User: The target is a TIGR04540 family protein from Clostridium, and the site is a mostly helical surface where aromatic and aliphatic side chains lie among charged ones. How can a nanobody cover the greasy parts while satisfying their polar neighbours?

Target: MQKNDIRLYYKNQLELGYALRDYIDAYFQNKVQDAELEEKIFSVIEANKSKFYKGDEIAQKPKQILGKARLDILNSIISKNSKGGEK

Starting nanobody: QLQLQESGPGLVKPSETLSLTCTVSGGSISNSFKAWGWIRQPPGKGLEWIGHIFLSGSADYNPSLENRVTISVDTSKNQFSLKLSSVTAADTAVYYCARAGGFSSDGTLFDYRGQGTLVTVSS

Computed backbone of the complex, before any changes:
């Protein structure tokens, strides 16, 4: 996988979790910048809500795949974009 | 170009709280999803990771210090801070603030670092 791309839709929780993990790892490697990370992650979460969330919480399978550091980044993005919108 | 600058007292009495602030310029804490952290280097020793904090407020600390350390962020001032309580002479070190650019199984990887400020713990 030569480009740091992420699709918009995923078939199941495992594929979604692995895709988010790999994209965040690309961000750790500075291959993805803050604005792109924020836009893409938010779009993917919105497009896959039923797989990413269980109720108001992140579902167990994505949580397990992502681990604490990646979840901290995701929660920072979610928190920044809640109520303040998608600017 | 992102710049980090430490500030705070250079002399702290034993048993008191060491308090440092890092001011970020050339970039915005609220527009970054990297973590912000502190490292230190005691005289004649290697670098020691103290901890880091994410924009969400979640923090990770060195287990040897976690009972005495708090890191916090103030996005309105574009600053983050270190408080280390109950200091002793062993806490004398050059303290650096830094941005964590990545994480591996071997630890935190910092991509930007301040100049460092010496803090001496002395009676």
């Amino acid at each position: 996988m030569q480009k740091n791309d992420i699709r918009l839709y995923y078939k199941n929780q495992l594929e979604l979790g692995y895709a988010l993990r790999d994209y965040i790892d690309a961000y750790f490697q500075n291959k993805v910048q803050d604005a792109e990370l924020e836009e893409k992650i938010f779009s993917v979460i919105e497009a896959n809500k039923s797989k990413f969330y269980k109720g108001d919480e992140i579902a167990q399978k994505p949580k397990q795949i992502l681990g604490k550091a990646r979840l901290d980044i995701l929660n920072s993005i979610i928190s920044k974009n809640s109520k303040g919108g998608e600017k | 170009q992102l710049q980090l600058q430490e500030s705070g007292p250079g002399l702290v009495k034993p048993s008191e709280t060491l308090s440092l602030t890092c001011t970020v310029s050339g970039g915005s804490i609220s527009n970054s999803f990297k973590a912000w952290g502190w490292i230190r280097q005691p005289p004649g020793k290697g670098l020691e990771w103290i901890g880091h904090i994410f924009l969400s407020g979640s923090a990770d600390y060195n287990p040897s210090l976690e009972n005495r350390v708090t890191i916090s962020v103030d996005t309105s001032k574009n600053q983050f801070s270190l408080k280390l309580s109950s200091v002793t002479a062993a806490d004398t070190a050059v303290y650096y603030c830094a941005r964590a650019g990545g994480f591996s199984s071997d630890g935190t990887l910092f991509d930007y670092r301040g100049q460092g400020t010496l803090v001496t713990v002395s009676s």

Model: It has to match both shape and chemistry, because burying a polar group without a partner costs energy. The structures and binding effects discussed here all come from computation, not measurement. Numbering runs sequentially along each chain, with no antibody scheme. Every mutation is made in the binder, on the current lead.

User: Say whether F33Y, in CDR1, hurts or helps binding.

Model: It hurts, by prediction. F33 sits among target Y27, L37, E38, S76, I77 and K80. Tyrosine adds a hydrogen bond to target E38, but the backbone bond to target D34 goes, and binder S56 leaves target S76. Accommodating the hydroxyl may disturb the fit.

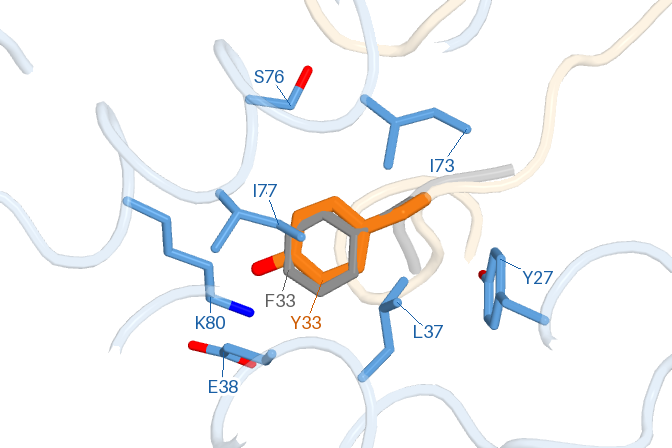
F33Y among target Y27, L37, E38 and S76, with the old side chain gray, the new one orange and target residues blue. Each close-up shows one of several predicted models, with close polar atoms joined by dashes; the description keeps to bonds found in a majority of the models.

User: Would D60G, in CDR2, help or hurt the interaction?

Model: It is predicted to hurt. D60 lies against target K68 and forms a salt bridge with it, while glycine makes no lasting contact. That pairing apparently outweighs any repulsion from nearby target D72.

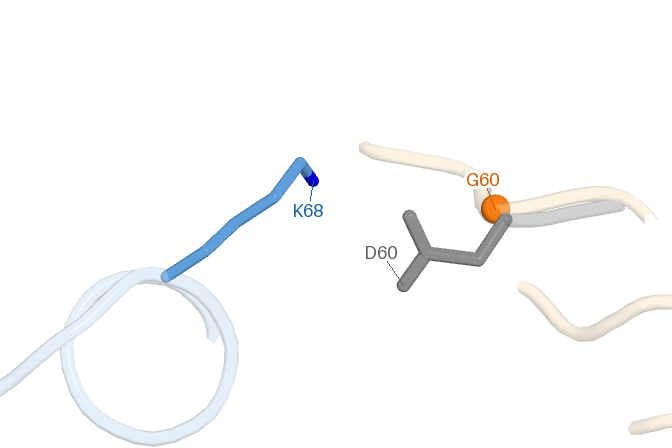
D60G beside target K68.

User: F103W, in CDR3: good idea or bad idea?

Model: Neither, really; predicted binding holds steady. Either ring rests on target F28 and A69, and the lead keeps phenylalanine.

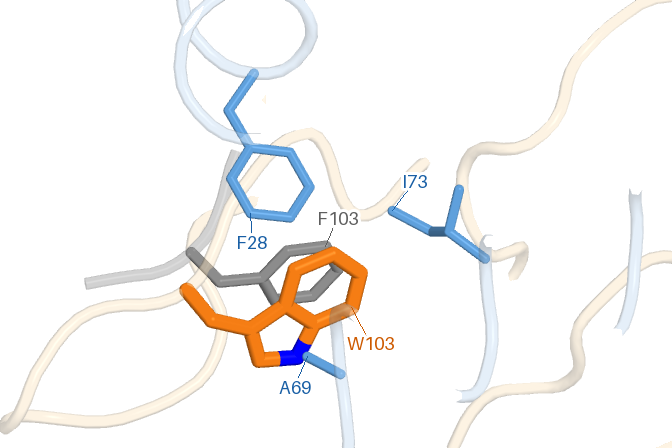
F103W with target F28, A69 and I73.

User: How should A59S rank against the current lead?

Model: Level with it, as modelled. Both residues only graze target K68 from CDR2, so alanine stays.

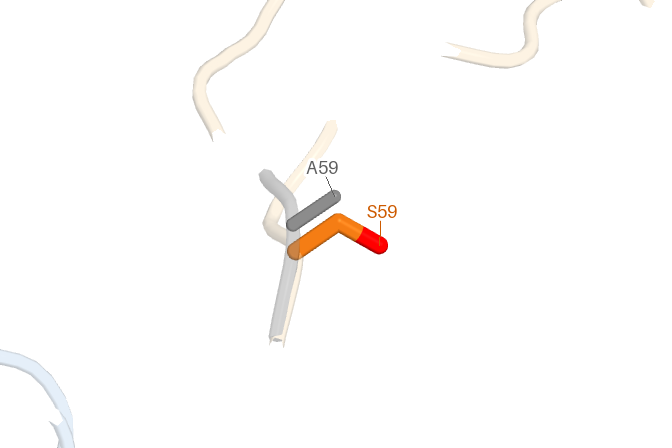
A59S, with no target residue near enough to draw.

User: Does binding survive G101R intact?

Model: Yes, and it is predicted to improve. This CDR3 glycine hardly reaches target F28, whereas arginine hydrogen-bonds to that residue's backbone, a plausible source of the gain. Binder K34 also moves a hydrogen bond from target N30 to Y27. G101R joins the lead.

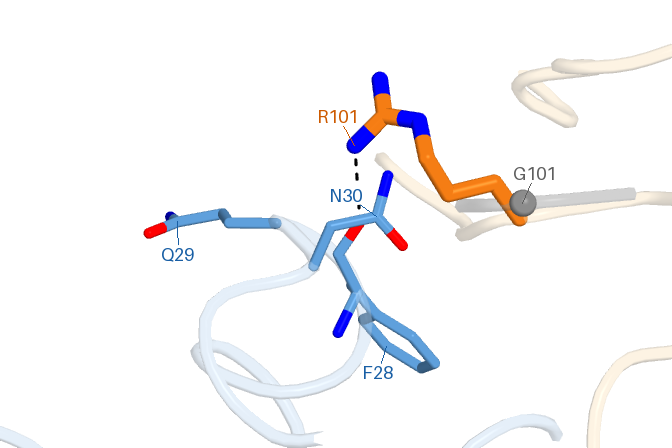
G101R near target F28, Q29 and N30.

User: Does F54Y, in CDR2, reduce binding?

Model: Yes, predicted binding falls. Both rings lie on target D72 and I73, but binder R101 loses its bond to target F28, and binder K34 swings back to target N30. The hydroxyl's cost may therefore be indirect.

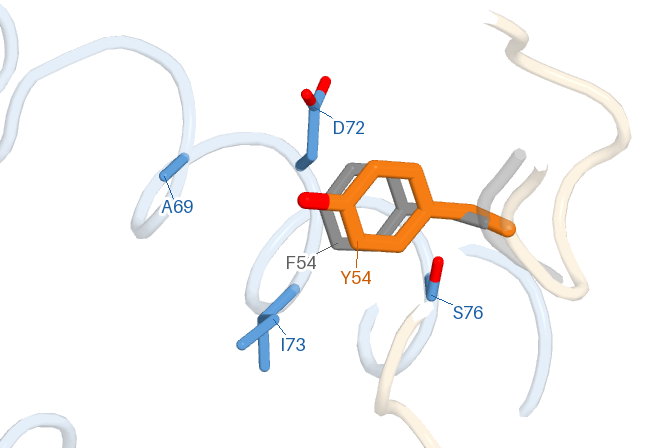
F54Y with target A69, D72, I73 and S76.

User: Tell me whether S104Y hurts or helps.

Model: It helps in the prediction. Serine at this CDR3 position has no stable contact, and tyrosine just brushes target F28, too little to explain the gain clearly. The lead now carries G101R/S104Y.

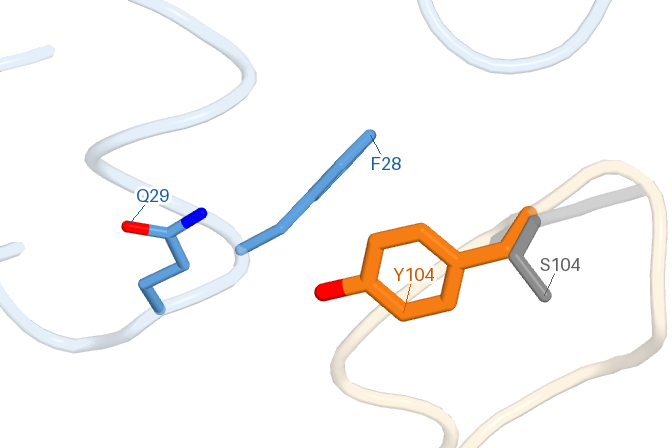
S104Y near target F28 and Q29.

User: Would F33I help or hurt?

Model: It is predicted to hurt badly. With isoleucine the binder cannot be placed reliably, so there are no new contacts to read. A shorter, branched side chain probably cannot replace the ring's broad packing between the target's helices.

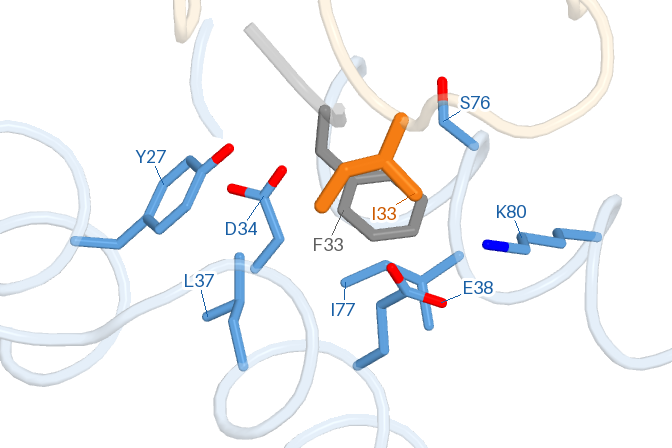
F33I with target Y27, L37, E38 and I77.

User: Is S58T a good or bad idea for binding?

Model: A bad one; computed binding drops. From CDR2, serine hydrogen-bonds to target K68 and D72. Threonine merely leans on the latter, and binder S30 loses its backbone bond to target K80. The added methyl may turn the hydroxyl away from its partners.

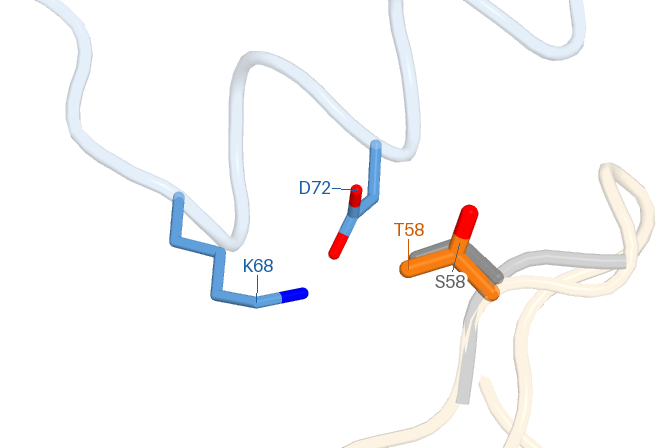
S58T beside target K68 and D72.

User: Where does K34R, in CDR1, rank against the current lead?

Model: Above it, by prediction. In the lead, lysine packs and hydrogen-bonds with target Y27 and forms a salt bridge with target D34. Arginine gives up that bridge, keeps the rest, and adds hydrogen bonds to target N30 and the Y27 backbone. Its broad guanidinium group seems suited to these clustered acceptors. K34R is carried forward.

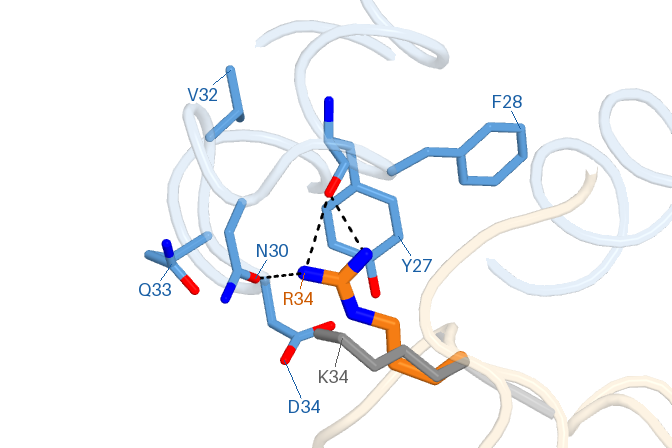
K34R with target Y27, N30 and D34.

User: Does binding come through S32R intact?

Model: No, it weakens sharply in the model. This CDR1 serine hydrogen-bonds to target D34. Arginine instead pairs with target E38 and bonds to S76, close to the target's positive K80. The binder shifts, and although new bonds form elsewhere, its S30 and F33 lose their backbone bonds. The new contacts apparently cannot repay that displacement.

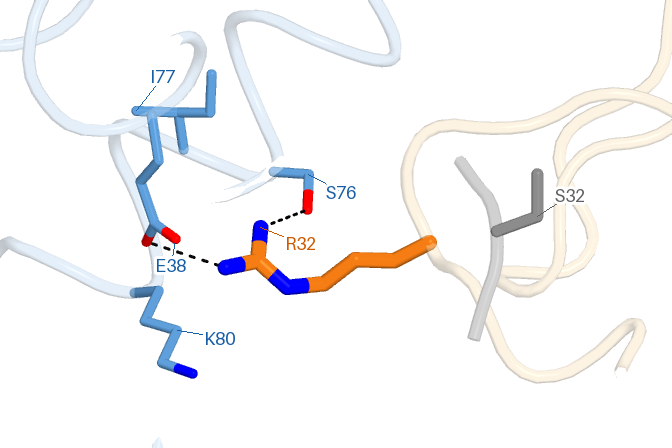
S32R near target E38, S76 and K80, with the old binder laid onto the new pose.

User: Does R34I reduce binding?

Model: Yes, greatly, by prediction. Isoleucine retains the backbone bond and packing with target Y27, but its side chain cannot hydrogen-bond to target Y27 or N30. Binder F33 also loses its bond to target D34. Packing alone seems insufficient here.

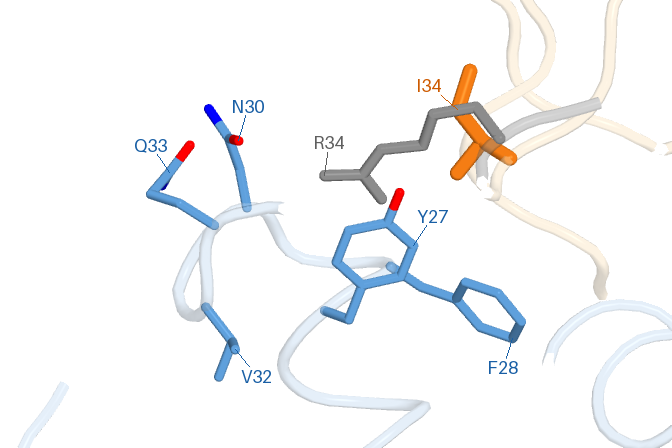
R34I with target Y27, F28 and N30.

User: Say whether L55G, in CDR2, hurts or helps.

Model: It hurts predicted binding. Leucine only skims target S76, yet with glycine, binder S56 loses its hold on that residue and binder S30 its bond to target K80. Leucine may support the loop's shape.

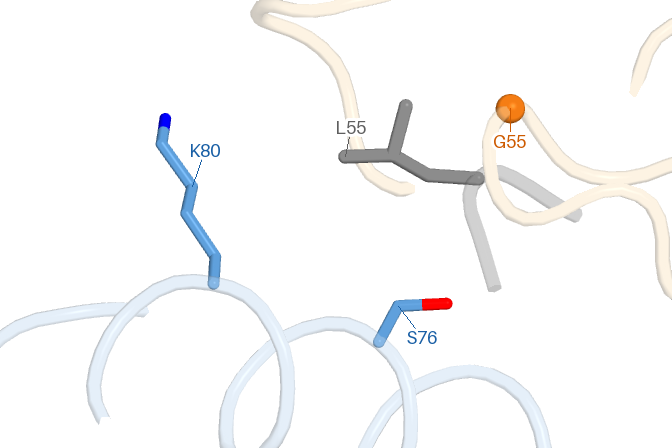
L55G near target S76 and K80.

User: And would L55A help or hurt?

Model: It is also expected to hurt, and the same contacts disappear. That suggests the missing bulk matters, since glycine's flexibility cannot explain both designs.

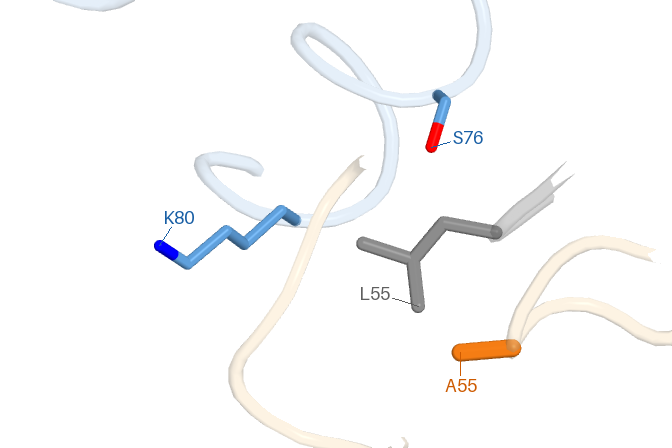
L55A near target S76 and K80.

User: F103Y: good idea or bad?

Model: Bad; predicted binding drops steeply. The ring still meets target F28 and A69, so the contacts don't explain it. Since tryptophan is tolerated in an earlier lead, a hydroxyl in nonpolar surroundings is a likelier problem than size.

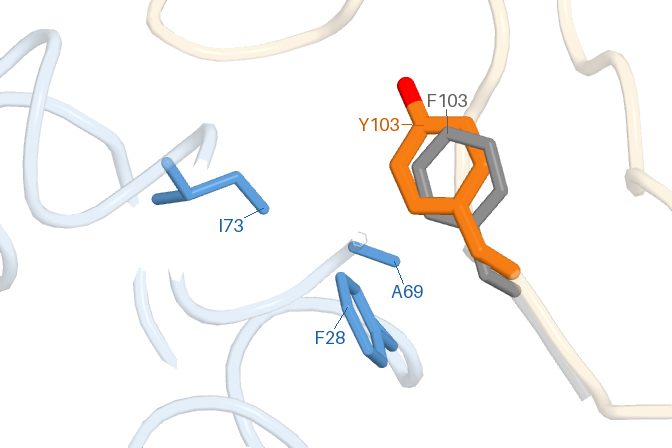
F103Y with target F28, A69 and I73.

User: How does N31L rank against the current lead?

Model: About level in predicted binding. Either side chain makes only glancing contact with target D34 and K80 from CDR1. Asparagine stays.

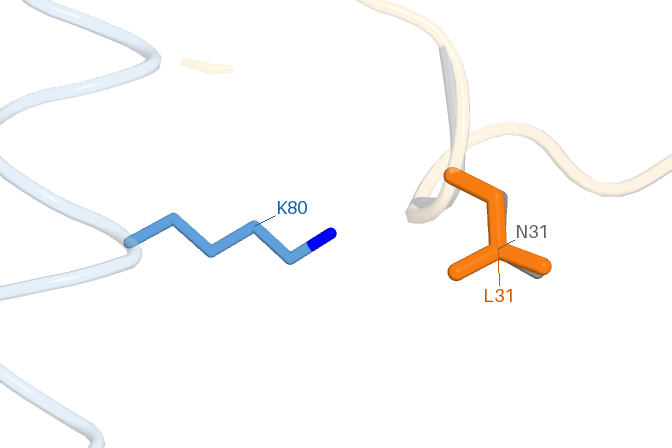
N31L beside target K80.

User: Does binding survive R101N intact?

Model: No, it is predicted to weaken greatly. Arginine bonds to the target's F28 backbone and lies against its N30, while asparagine scarcely reaches either. As with glycine, lack of reach is the likely weakness.

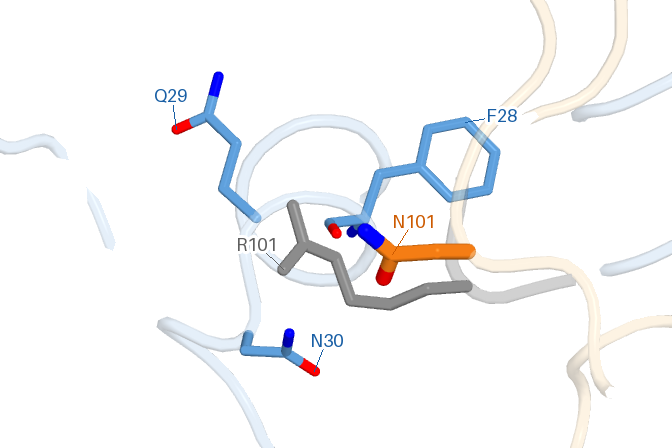
R101N near target F28, Q29 and N30.

User: Does G102L, in CDR3, reduce binding?

Model: Yes, as modelled. Leucine packs against target F28, which glycine only grazes, but contacts rearrange elsewhere. Despite some new bonds, binder F33 loses its backbone bonds to target Y27 and D34, and binder S30 its bond to target K80. Extra bulk here may unseat CDR1.

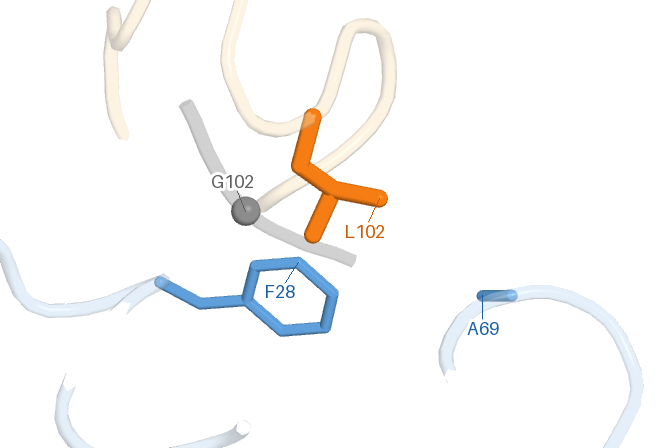
G102L with target F28 and A69.

User: Tell me whether S56L, in CDR2, hurts or helps.

Model: Neither, by prediction. Leucine spreads over target N75, S76 and S79 but gives up serine's backbone bond to target S76, and binder S30 loses its bond to target K80. Gains and losses seem to cancel, and serine stays.

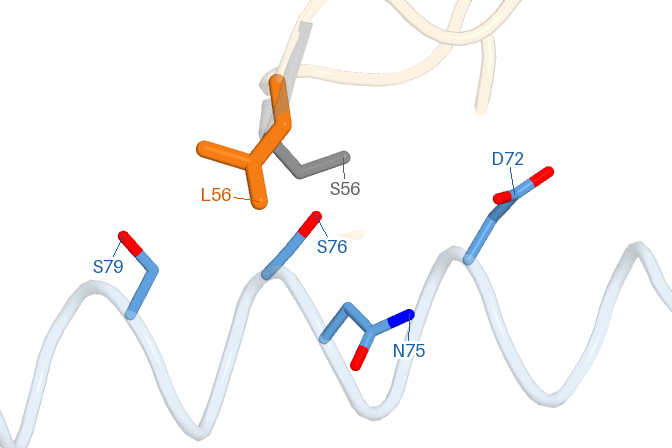
S56L with target D72, N75, S76 and S79.

User: Which design is best overall?

Model: The one carrying G101R/S104Y/K34R. It is predicted to bind far better than the start, with a confidently modelled interface in which binder Y104 also hydrogen-bonds to the target's F28 backbone.

Final nanobody: QLQLQESGPGLVKPSETLSLTCTVSGGSISNSFRAWGWIRQPPGKGLEWIGHIFLSGSADYNPSLENRVTISVDTSKNQFSLKLSSVTAADTAVYYCARARGFYSDGTLFDYRGQGTLVTVSS

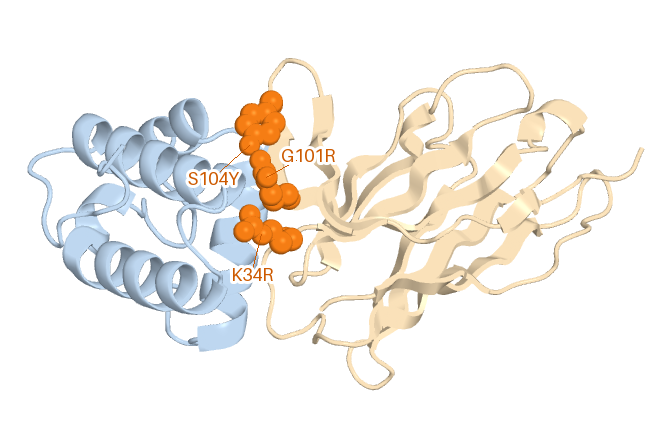
The final complex, with the target pale blue, the binder pale orange and the side chains changed by G101R/S104Y/K34R as orange spheres.

User: So what does this target want from a binder?

Model: The predictions favor nonpolar rings on its helices: binder F33 among target Y27, L37 and I77, binder F54 on target D72 and I73, and binder F103 on target F28 and A69, where tryptophan is also tolerated. Around target Y27, F28 and N30, they favor long hydrogen-bond donors, supplied by binder R34, R101 and Y104. In the binder's CDR2, they favor a small hydroxyl at 58 for target K68 and D72, an acid at 60 for that same lysine, and leucine's bulk at 55.

On the binder, they argue against tyrosine at 33, 54 or 103, isoleucine at 33 or 34, short side chains at 101, threonine at 58, arginine at 32 and leucine at 102. A new contact is not expected to pay when it comes at the cost of the backbone hydrogen bonds that seat CDR1.